Q: What surface does this antibody Fv cover on its target, a B12-binding domain-containing protein from Bacillota?

Target: MTREELLKAIITELQKGKIKDFNEHVQEALREQIPATVLLNDAFLVAMQNVADKWSQGKAFIPEVLIAAGCLNSGLD

Starting binder: VH: QVQLVQSGGGVVQPGRSLKLSCLASGYTSNFYFMNWVKQRPGRGLEWIGRIYPRKGIIHYNQDFKDRFTISRDKSKNTLYLQMNSLRPEDTAVYYCARALLIMFIDWGQGTLVTVSS VL: DIQMTQSPSTLSASVGDRVTITCKASENILIALSWYQQKPGKAPKLLIYGASNLQTGVPSRFSGSGSGTDFTLTISSLQPDDFATYYCGQQYDIPATFGQGTKVEVK

Computed backbone of the complex, before any changes:
Amino acid sequence: MTREELLKAIITELQKGKIKDFNEHVQEALREQIPATVLLNDAFLVAMQNVADKWSQGKAFIPEVLIAAGCLNSGLD
Amino acid sequence: QVQLVQSGGGVVQPGRSLKLSCLASGYTSNFYFMNWVKQRPGRGLEWIGRIYPRKGIIHYNQDFKDRFTISRDKSKNTLYLQMNSLRPEDTAVYYCARALLIMFIDWGQGTLVTVSS
Amino acid sequence: DIQMTQSPSTLSASVGDRVTITCKASENILIALSWYQQKPGKAPKLLIYGASNLQTGVPSRFSGSGSGTDFTLTISSLQPDDFATYYCGQQYDIPATFGQGTKVEVK
């Protein structure tokens, strides 16, 4: 998987709540030494806004989103 | 580096009011929640409420809703807790905390409020 | 409201011991559980999120497990820096709630 394909997959998986795939691909990106600044691109930040907006409105909390949030936190280091 | 710097505490008489402040810095993303958490001396943690600054949506623990108000000054990136009709059981350390969804990732240093005659 | 119950309330241990703390939720919270460490005079510090994920900078001797209602924090070999009070907490549903705390102290 190319770097661009990996990053696009991470964003799509976050937006869709595909937590297992998201977590695996974030860990792969970290192992391949992709900088956190690359992972935190504009598309990723918009996806996180969408997740937080839904949470703030009382939408059902999806377990997949819990892992996505944790992976973002790890990537911020 | 994220910093949450708290102020506004002190000793007050029962029935009085107090406004706590929490100045946030070191991040620019807008998808975090800001929370207030109470800890009485020698006791556990009790959640007061949160604000989602991006949408201005506020949620309260019902135990605090009638006397405590959460607000913010967006231009100063400052979170407030207005505490009214204070009682001796409100004596506690009050923390602000930045949350990513379900986890409190950054905490302020705490502000002591003492309600005493 | 979701009640969080920790066991034990106090735990006496020596450096090198394996320490296990449990947390039980009154309702299914899936994996939406975090663990926090607090030392006297200090704010809580996040250790574990999503039941089992280690926060950045937390030593690997800390681990978490569980899902649903039953959760465990384990310290594989207690160090001097680990004497503290530990809290589990959930924000799965409003109001957010915490366990009553477990004080780990010198035996």

A: A mostly helical one, with hydrophobic M48, W55, F61 and L66 alongside polar Q49, D53 and S56. Binder residues are marked VH or VL, unmarked residues are the target's, and numbering is sequential along each chain. All structures and binding outcomes are computed, not measured. Each mutant is compared with the reference, the best design so far.

Q: How does binding fare with VH I57Y, VH I102F and VL Y49L?

A: It is predicted to suffer. The original residues touch S56, the W55/F61/L66 patch and G70, respectively. The mutant cannot be placed reliably, leaving the cause unclear.

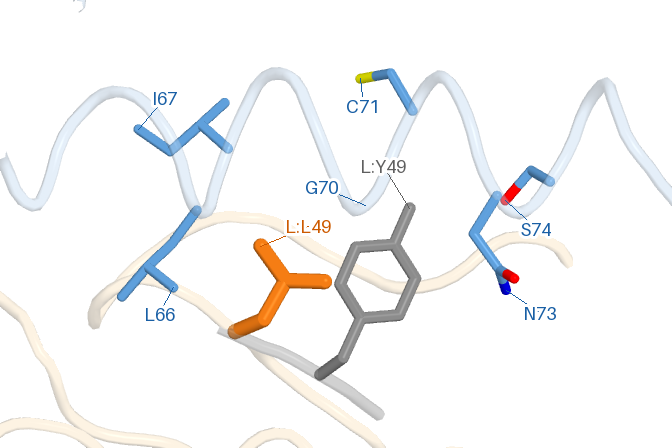
VL Y49L near L66 and G70, with the old side chain gray, the new one orange and target residues blue. Dashes in these pictures mark polar contacts in a single prediction; the text follows the consensus of the predictions, so the two can differ.

Q: Does VL L30F reduce affinity?

A: No, predicted affinity seems steady. Either side chain rests against P63, and leucine stays.

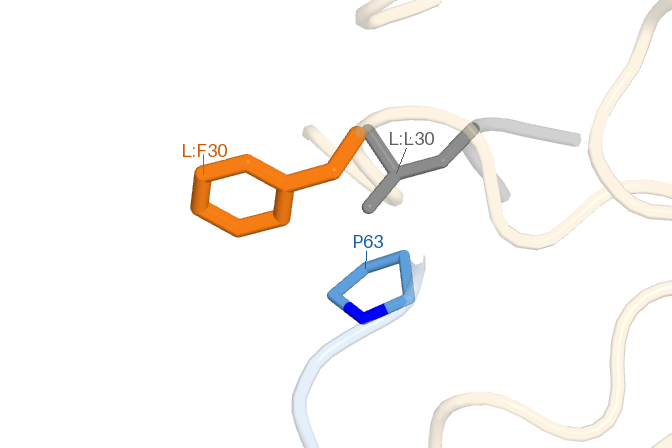
VL L30F beside P63.

Q: Does VH I102T improve affinity?

A: Yes, modelled affinity improves, making this the reference. Threonine keeps W55 and F61 but gives up L66. A smaller, more polar residue may fit better, though the contacts alone don't explain the gain.

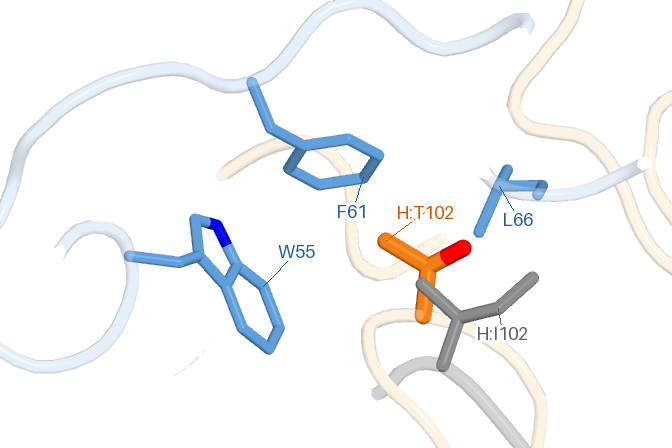
VH I102T with W55, F61 and L66.

Q: Do VH S29Q, VH F31I and VH K55N make the binder stickier?

A: Yes, it is predicted to be stickier, and all three carry forward. The longer glutamine reaches L45 and L76, isoleucine keeps M48 and Q49 but leaves L45, and asparagine hydrogen-bonds to S56 where lysine only grazed the target. Two hydrogen bonds elsewhere disappear, and no single replacement can take the credit.

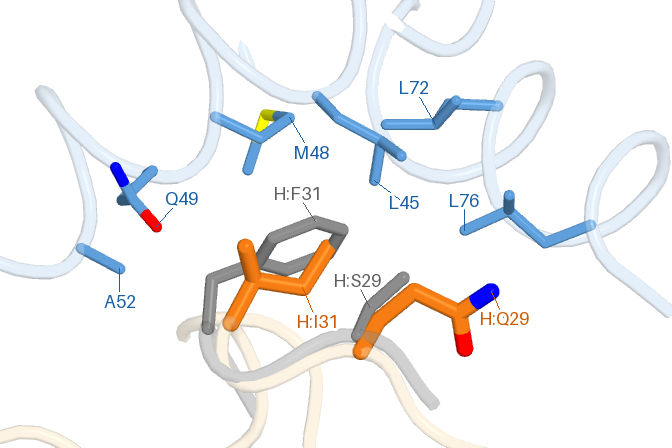
VH F31I and VH S29Q near L45, M48, Q49 and L76.

Q: How do VH I31F, VH T102V and VL D93S rate?

A: Most likely harmful to predicted binding. Phenylalanine regains L45 as VH Q29 loses it, valine drops F61, and serine only brushes W55.

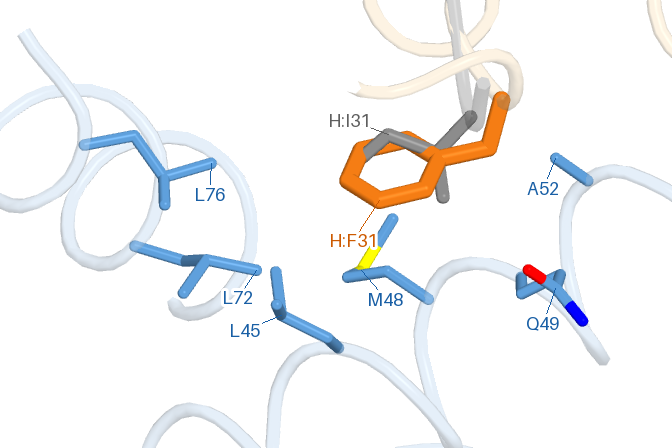
VH I31F near L45, M48 and Q49.

Q: What is the outcome of VH I105L, VL Q91M and VL I94F?

A: Improved binding is predicted, and this becomes the reference. Leucine keeps N73, methionine keeps W55, and phenylalanine adds a W55 contact. More hydrophobic packing around the tryptophan plausibly helps, though the replacements aren't separated.

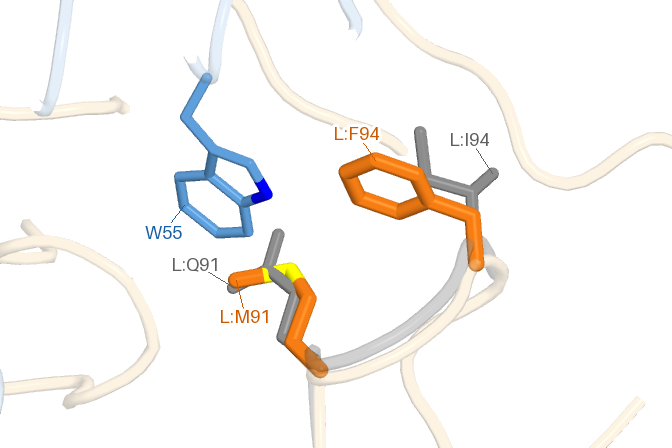
VL Q91M and VL I94F beside W55.

Q: Do VH Y52N, VH R54Y and VH L101F reduce affinity?

A: Yes, predicted affinity falls sharply, and no dependable binding arrangement emerges. In the reference, tyrosine hydrogen-bonds to D53, arginine forms a salt bridge with it, and leucine nestles into the hydrophobic patch. Lost polar bonds or crowding could be responsible.

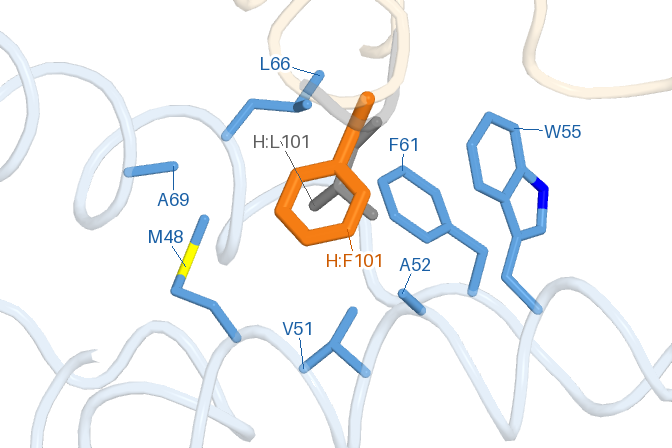
VH L101F among M48, V51, W55, F61 and L66.

Q: Is affinity improved by VH Y32D, VH R50W and VL L30Y?

A: No, computed affinity drops. Aspartate loses a faint L76 contact, while the VL tyrosine keeps P63. Tryptophan trades arginine's W55 contact for S56, perhaps displacing VH I57 and VH H59, which both lose that serine.

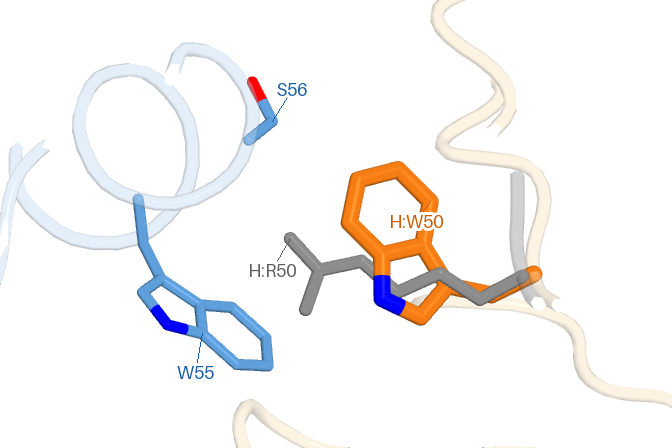
VH R50W with W55 and S56.

Q: Is the binder stickier with VH R98Y, VH T102S and VL Y49S?

A: No, less sticky in the prediction. The new tyrosine misses N73, which arginine grazed. Both serines seem too small to maintain packing, on W55 and F61 for VH and on L66 and G70 for VL.

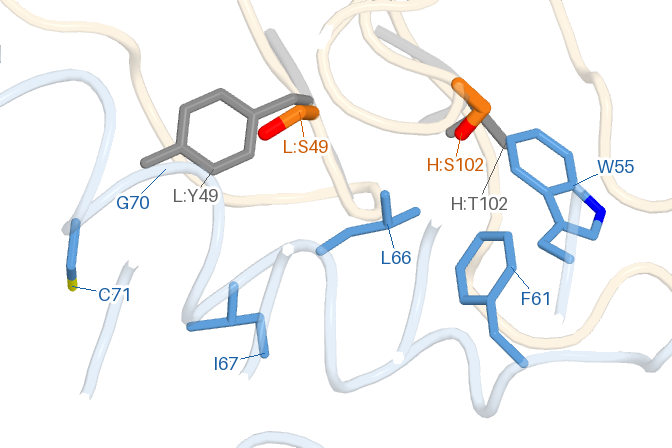
VH T102S and VL Y49S near W55, F61, L66 and G70.

Q: Rate VH R54K as a replacement.

A: Most likely neutral for modelled binding, so arginine stays. Lysine loses the Q49 hydrogen bond but preserves the D53 salt bridge, suggesting that charge matters more here.

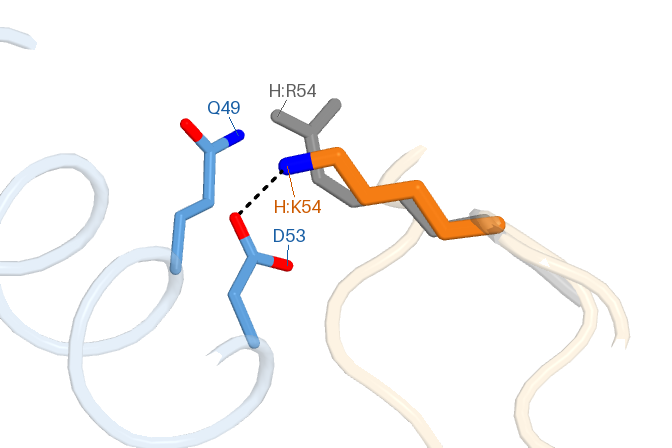
VH R54K with Q49 and D53.

Q: Characterise binding with VH F33Y, VH L100T and VL G50R.

A: It is predicted to be severely impaired. In the reference, phenylalanine covers A52, W55 and S56, leucine meets M48 and A69, and glycine skims L66. Added polarity or bulk may be unwelcome, but the mutant's placement is too uncertain to tell.

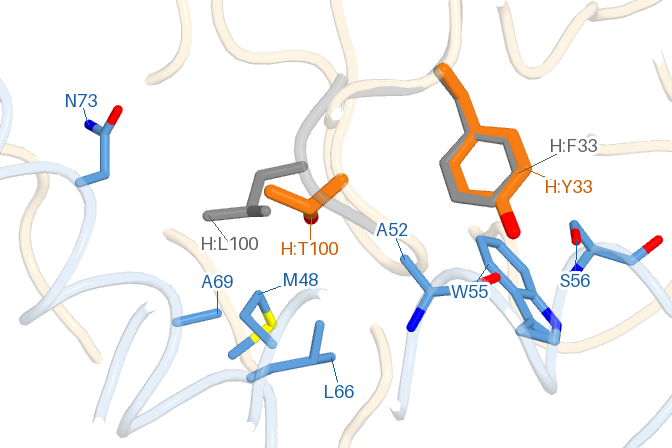
VH F33Y and VH L100T, overlaid on the reference pose, near M48, A52, W55 and A69.

Q: Does VH R50G lower affinity?

A: Yes, predicted affinity seems to decrease. Glycine has no side chain to lay against W55, and VH F33 loses A52 and S56. New hydrogen bonds elsewhere apparently don't compensate.

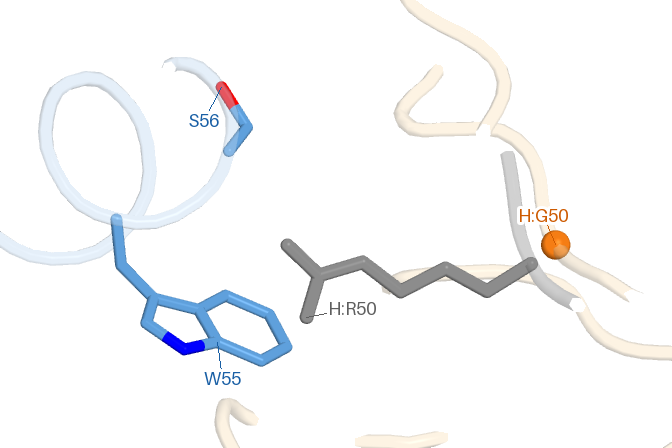
VH R50G beside W55 and S56.

Q: Do VH Q29D, VH R50F and VL T56L improve affinity?

A: No, computed affinity drops steeply. The shorter aspartate hardly reaches L45 and L76, phenylalanine fails to hold W55, and leucine cannot make threonine's hydrogen bond to S74.

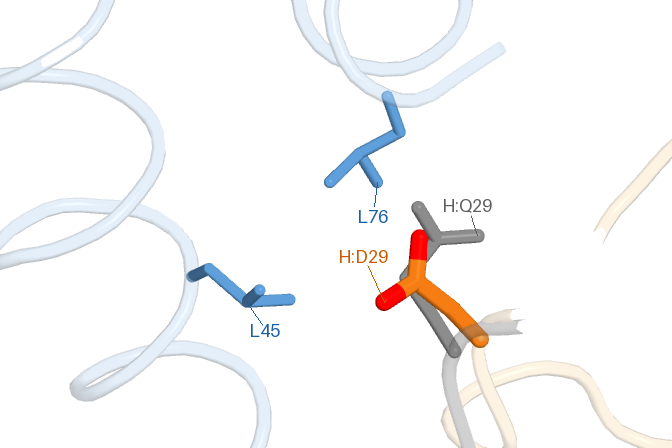
VH Q29D with L45 and L76.

Q: Do VL I31K, VL Y92F and VL F94Y make it stickier?

A: No, it is predicted to be far less sticky, with no trustworthy pose. The reference's isoleucine lies against P63, E64 and I67, its tyrosine against P63, and its phenylalanine against W55. Each replacement alters polarity, but the culprit is unresolved.

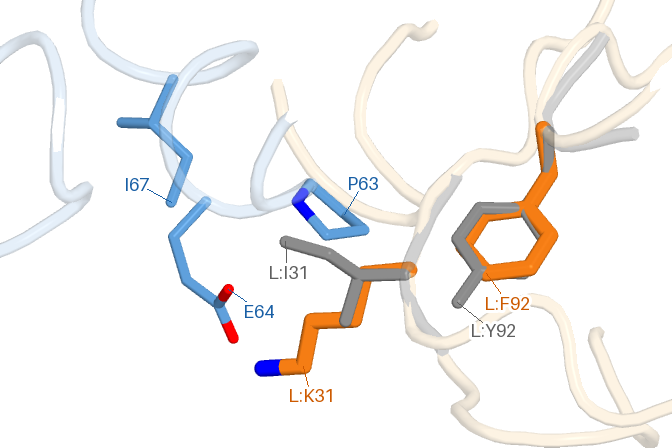
VL I31K and VL Y92F, overlaid on the reference pose, near P63, E64 and I67.

Q: How would you rate VH I57R, VH H59G and VH L100H?

A: Most likely very harmful to predicted binding. Arginine retains S56 and Q57, but glycine loses S56 and the new histidine loses A69. VH L101 also lets go of V51, A52 and W55, suggesting a disturbed hydrophobic core.

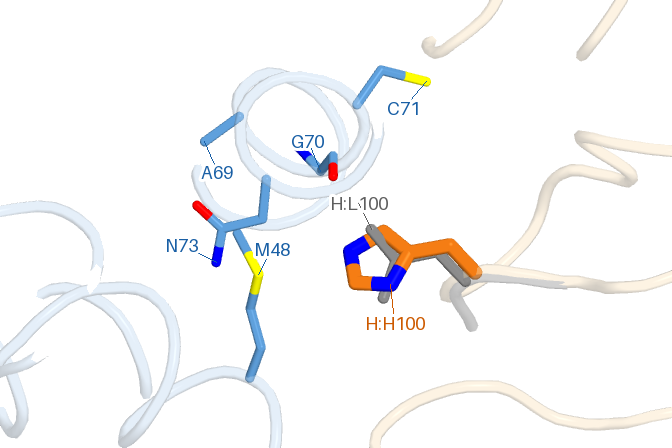
VH L100H near M48 and A69.

Q: What happens to binding with VH H59Q, VH T102R and VL Y49L?

A: It is greatly impaired in the model. Glutamine loses S56, arginine keeps W55 but loses F61, and leucine loses L66 and G70. A long, charged side chain may suit the aromatic patch poorly, though all three could contribute.

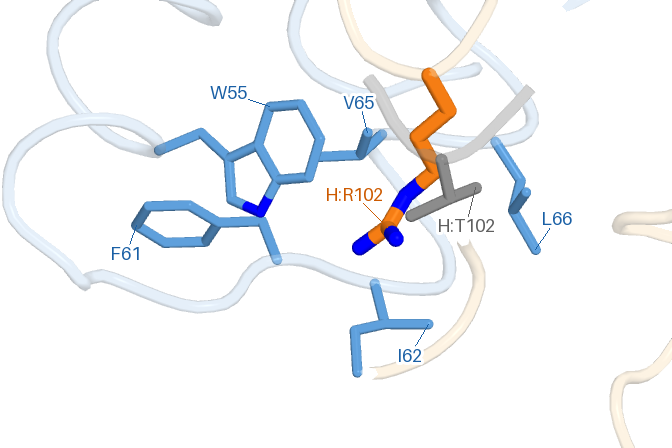
VH T102R near W55, F61 and L66.

Q: Do VH R50W, VH R54K and VH R98N reduce affinity?

A: Yes, predicted affinity decreases greatly. Tryptophan again takes S56 instead of W55 as VH I57 and VH H59 lose contacts. Lysine keeps the D53 salt bridge, and asparagine loses a light touch on N73. Since lysine alone seems neutral, suspicion falls on the other two or the combination.

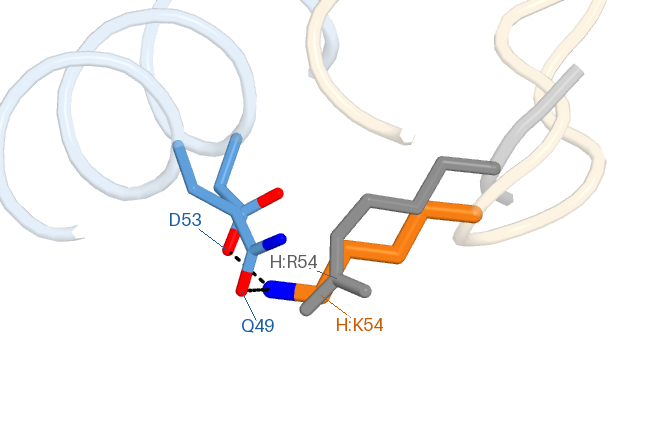
VH R54K beside Q49 and D53.

Q: Does VL M91R improve affinity?

A: No, modelled affinity drops. Both side chains meet W55, and VH R50 even gains a hydrogen bond to its backbone, so the contacts don't explain the loss. Burying a charge is one possible cost.

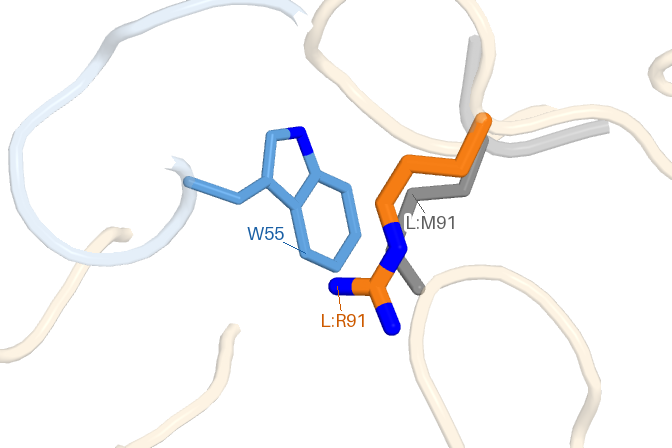
VL M91R beside W55.

Q: Which design is best overall?

A: The one carrying VH S29Q, VH F31I, VH K55N, VH I102T, VH I105L, VL Q91M and VL I94F. It is predicted to bind far better than the start, with a confidently modelled interface.

Final binder: VH: QVQLVQSGGGVVQPGRSLKLSCLASGYTQNIYFMNWVKQRPGRGLEWIGRIYPRNGIIHYNQDFKDRFTISRDKSKNTLYLQMNSLRPEDTAVYYCARALLTMFLDWGQGTLVTVSS VL: DIQMTQSPSTLSASVGDRVTITCKASENILIALSWYQQKPGKAPKLLIYGASNLQTGVPSRFSGSGSGTDFTLTISSLQPDDFATYYCGQMYDFPATFGQGTKVEVK

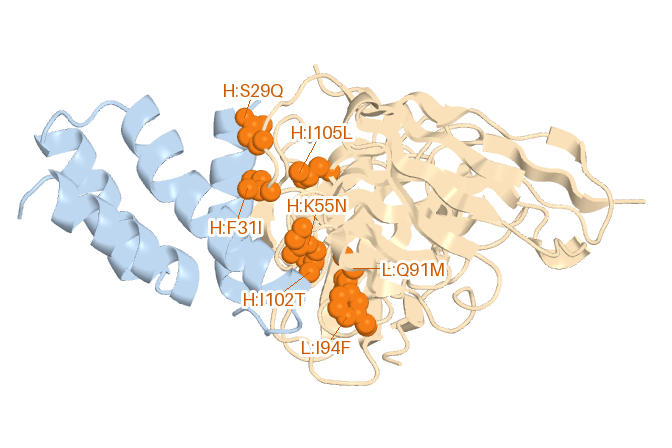
The final complex, with the target pale blue, the binder pale orange and side chains that differ from the start as orange spheres.

Q: What does this target want from a binder?

A: The predictions favor hydrophobic packing at the centre. VH L100 and VH L101 cover the patch around M48, while VH F33, VH R50, VL M91 and VL F94 surround W55. At VH 102, threonine is preferred to isoleucine.

Around that core, they favor a positive charge at VH 54 facing D53, with hydrogen bonds from VH Y52 to D53, VH N55 to S56 and VL T56 to S74. VH Q29 reaches L45 and L76, VL Y49 covers L66 and G70, and VL I31 and VL Y92 meet P63, where VL 30 accepts leucine or phenylalanine.

They disfavor glycine at VH 50 and arginine at VL 91. Aromatics at VH 50, polar residues at VH 100 and smaller residues at VL 49 also look worth avoiding, although that evidence comes only from combined replacements.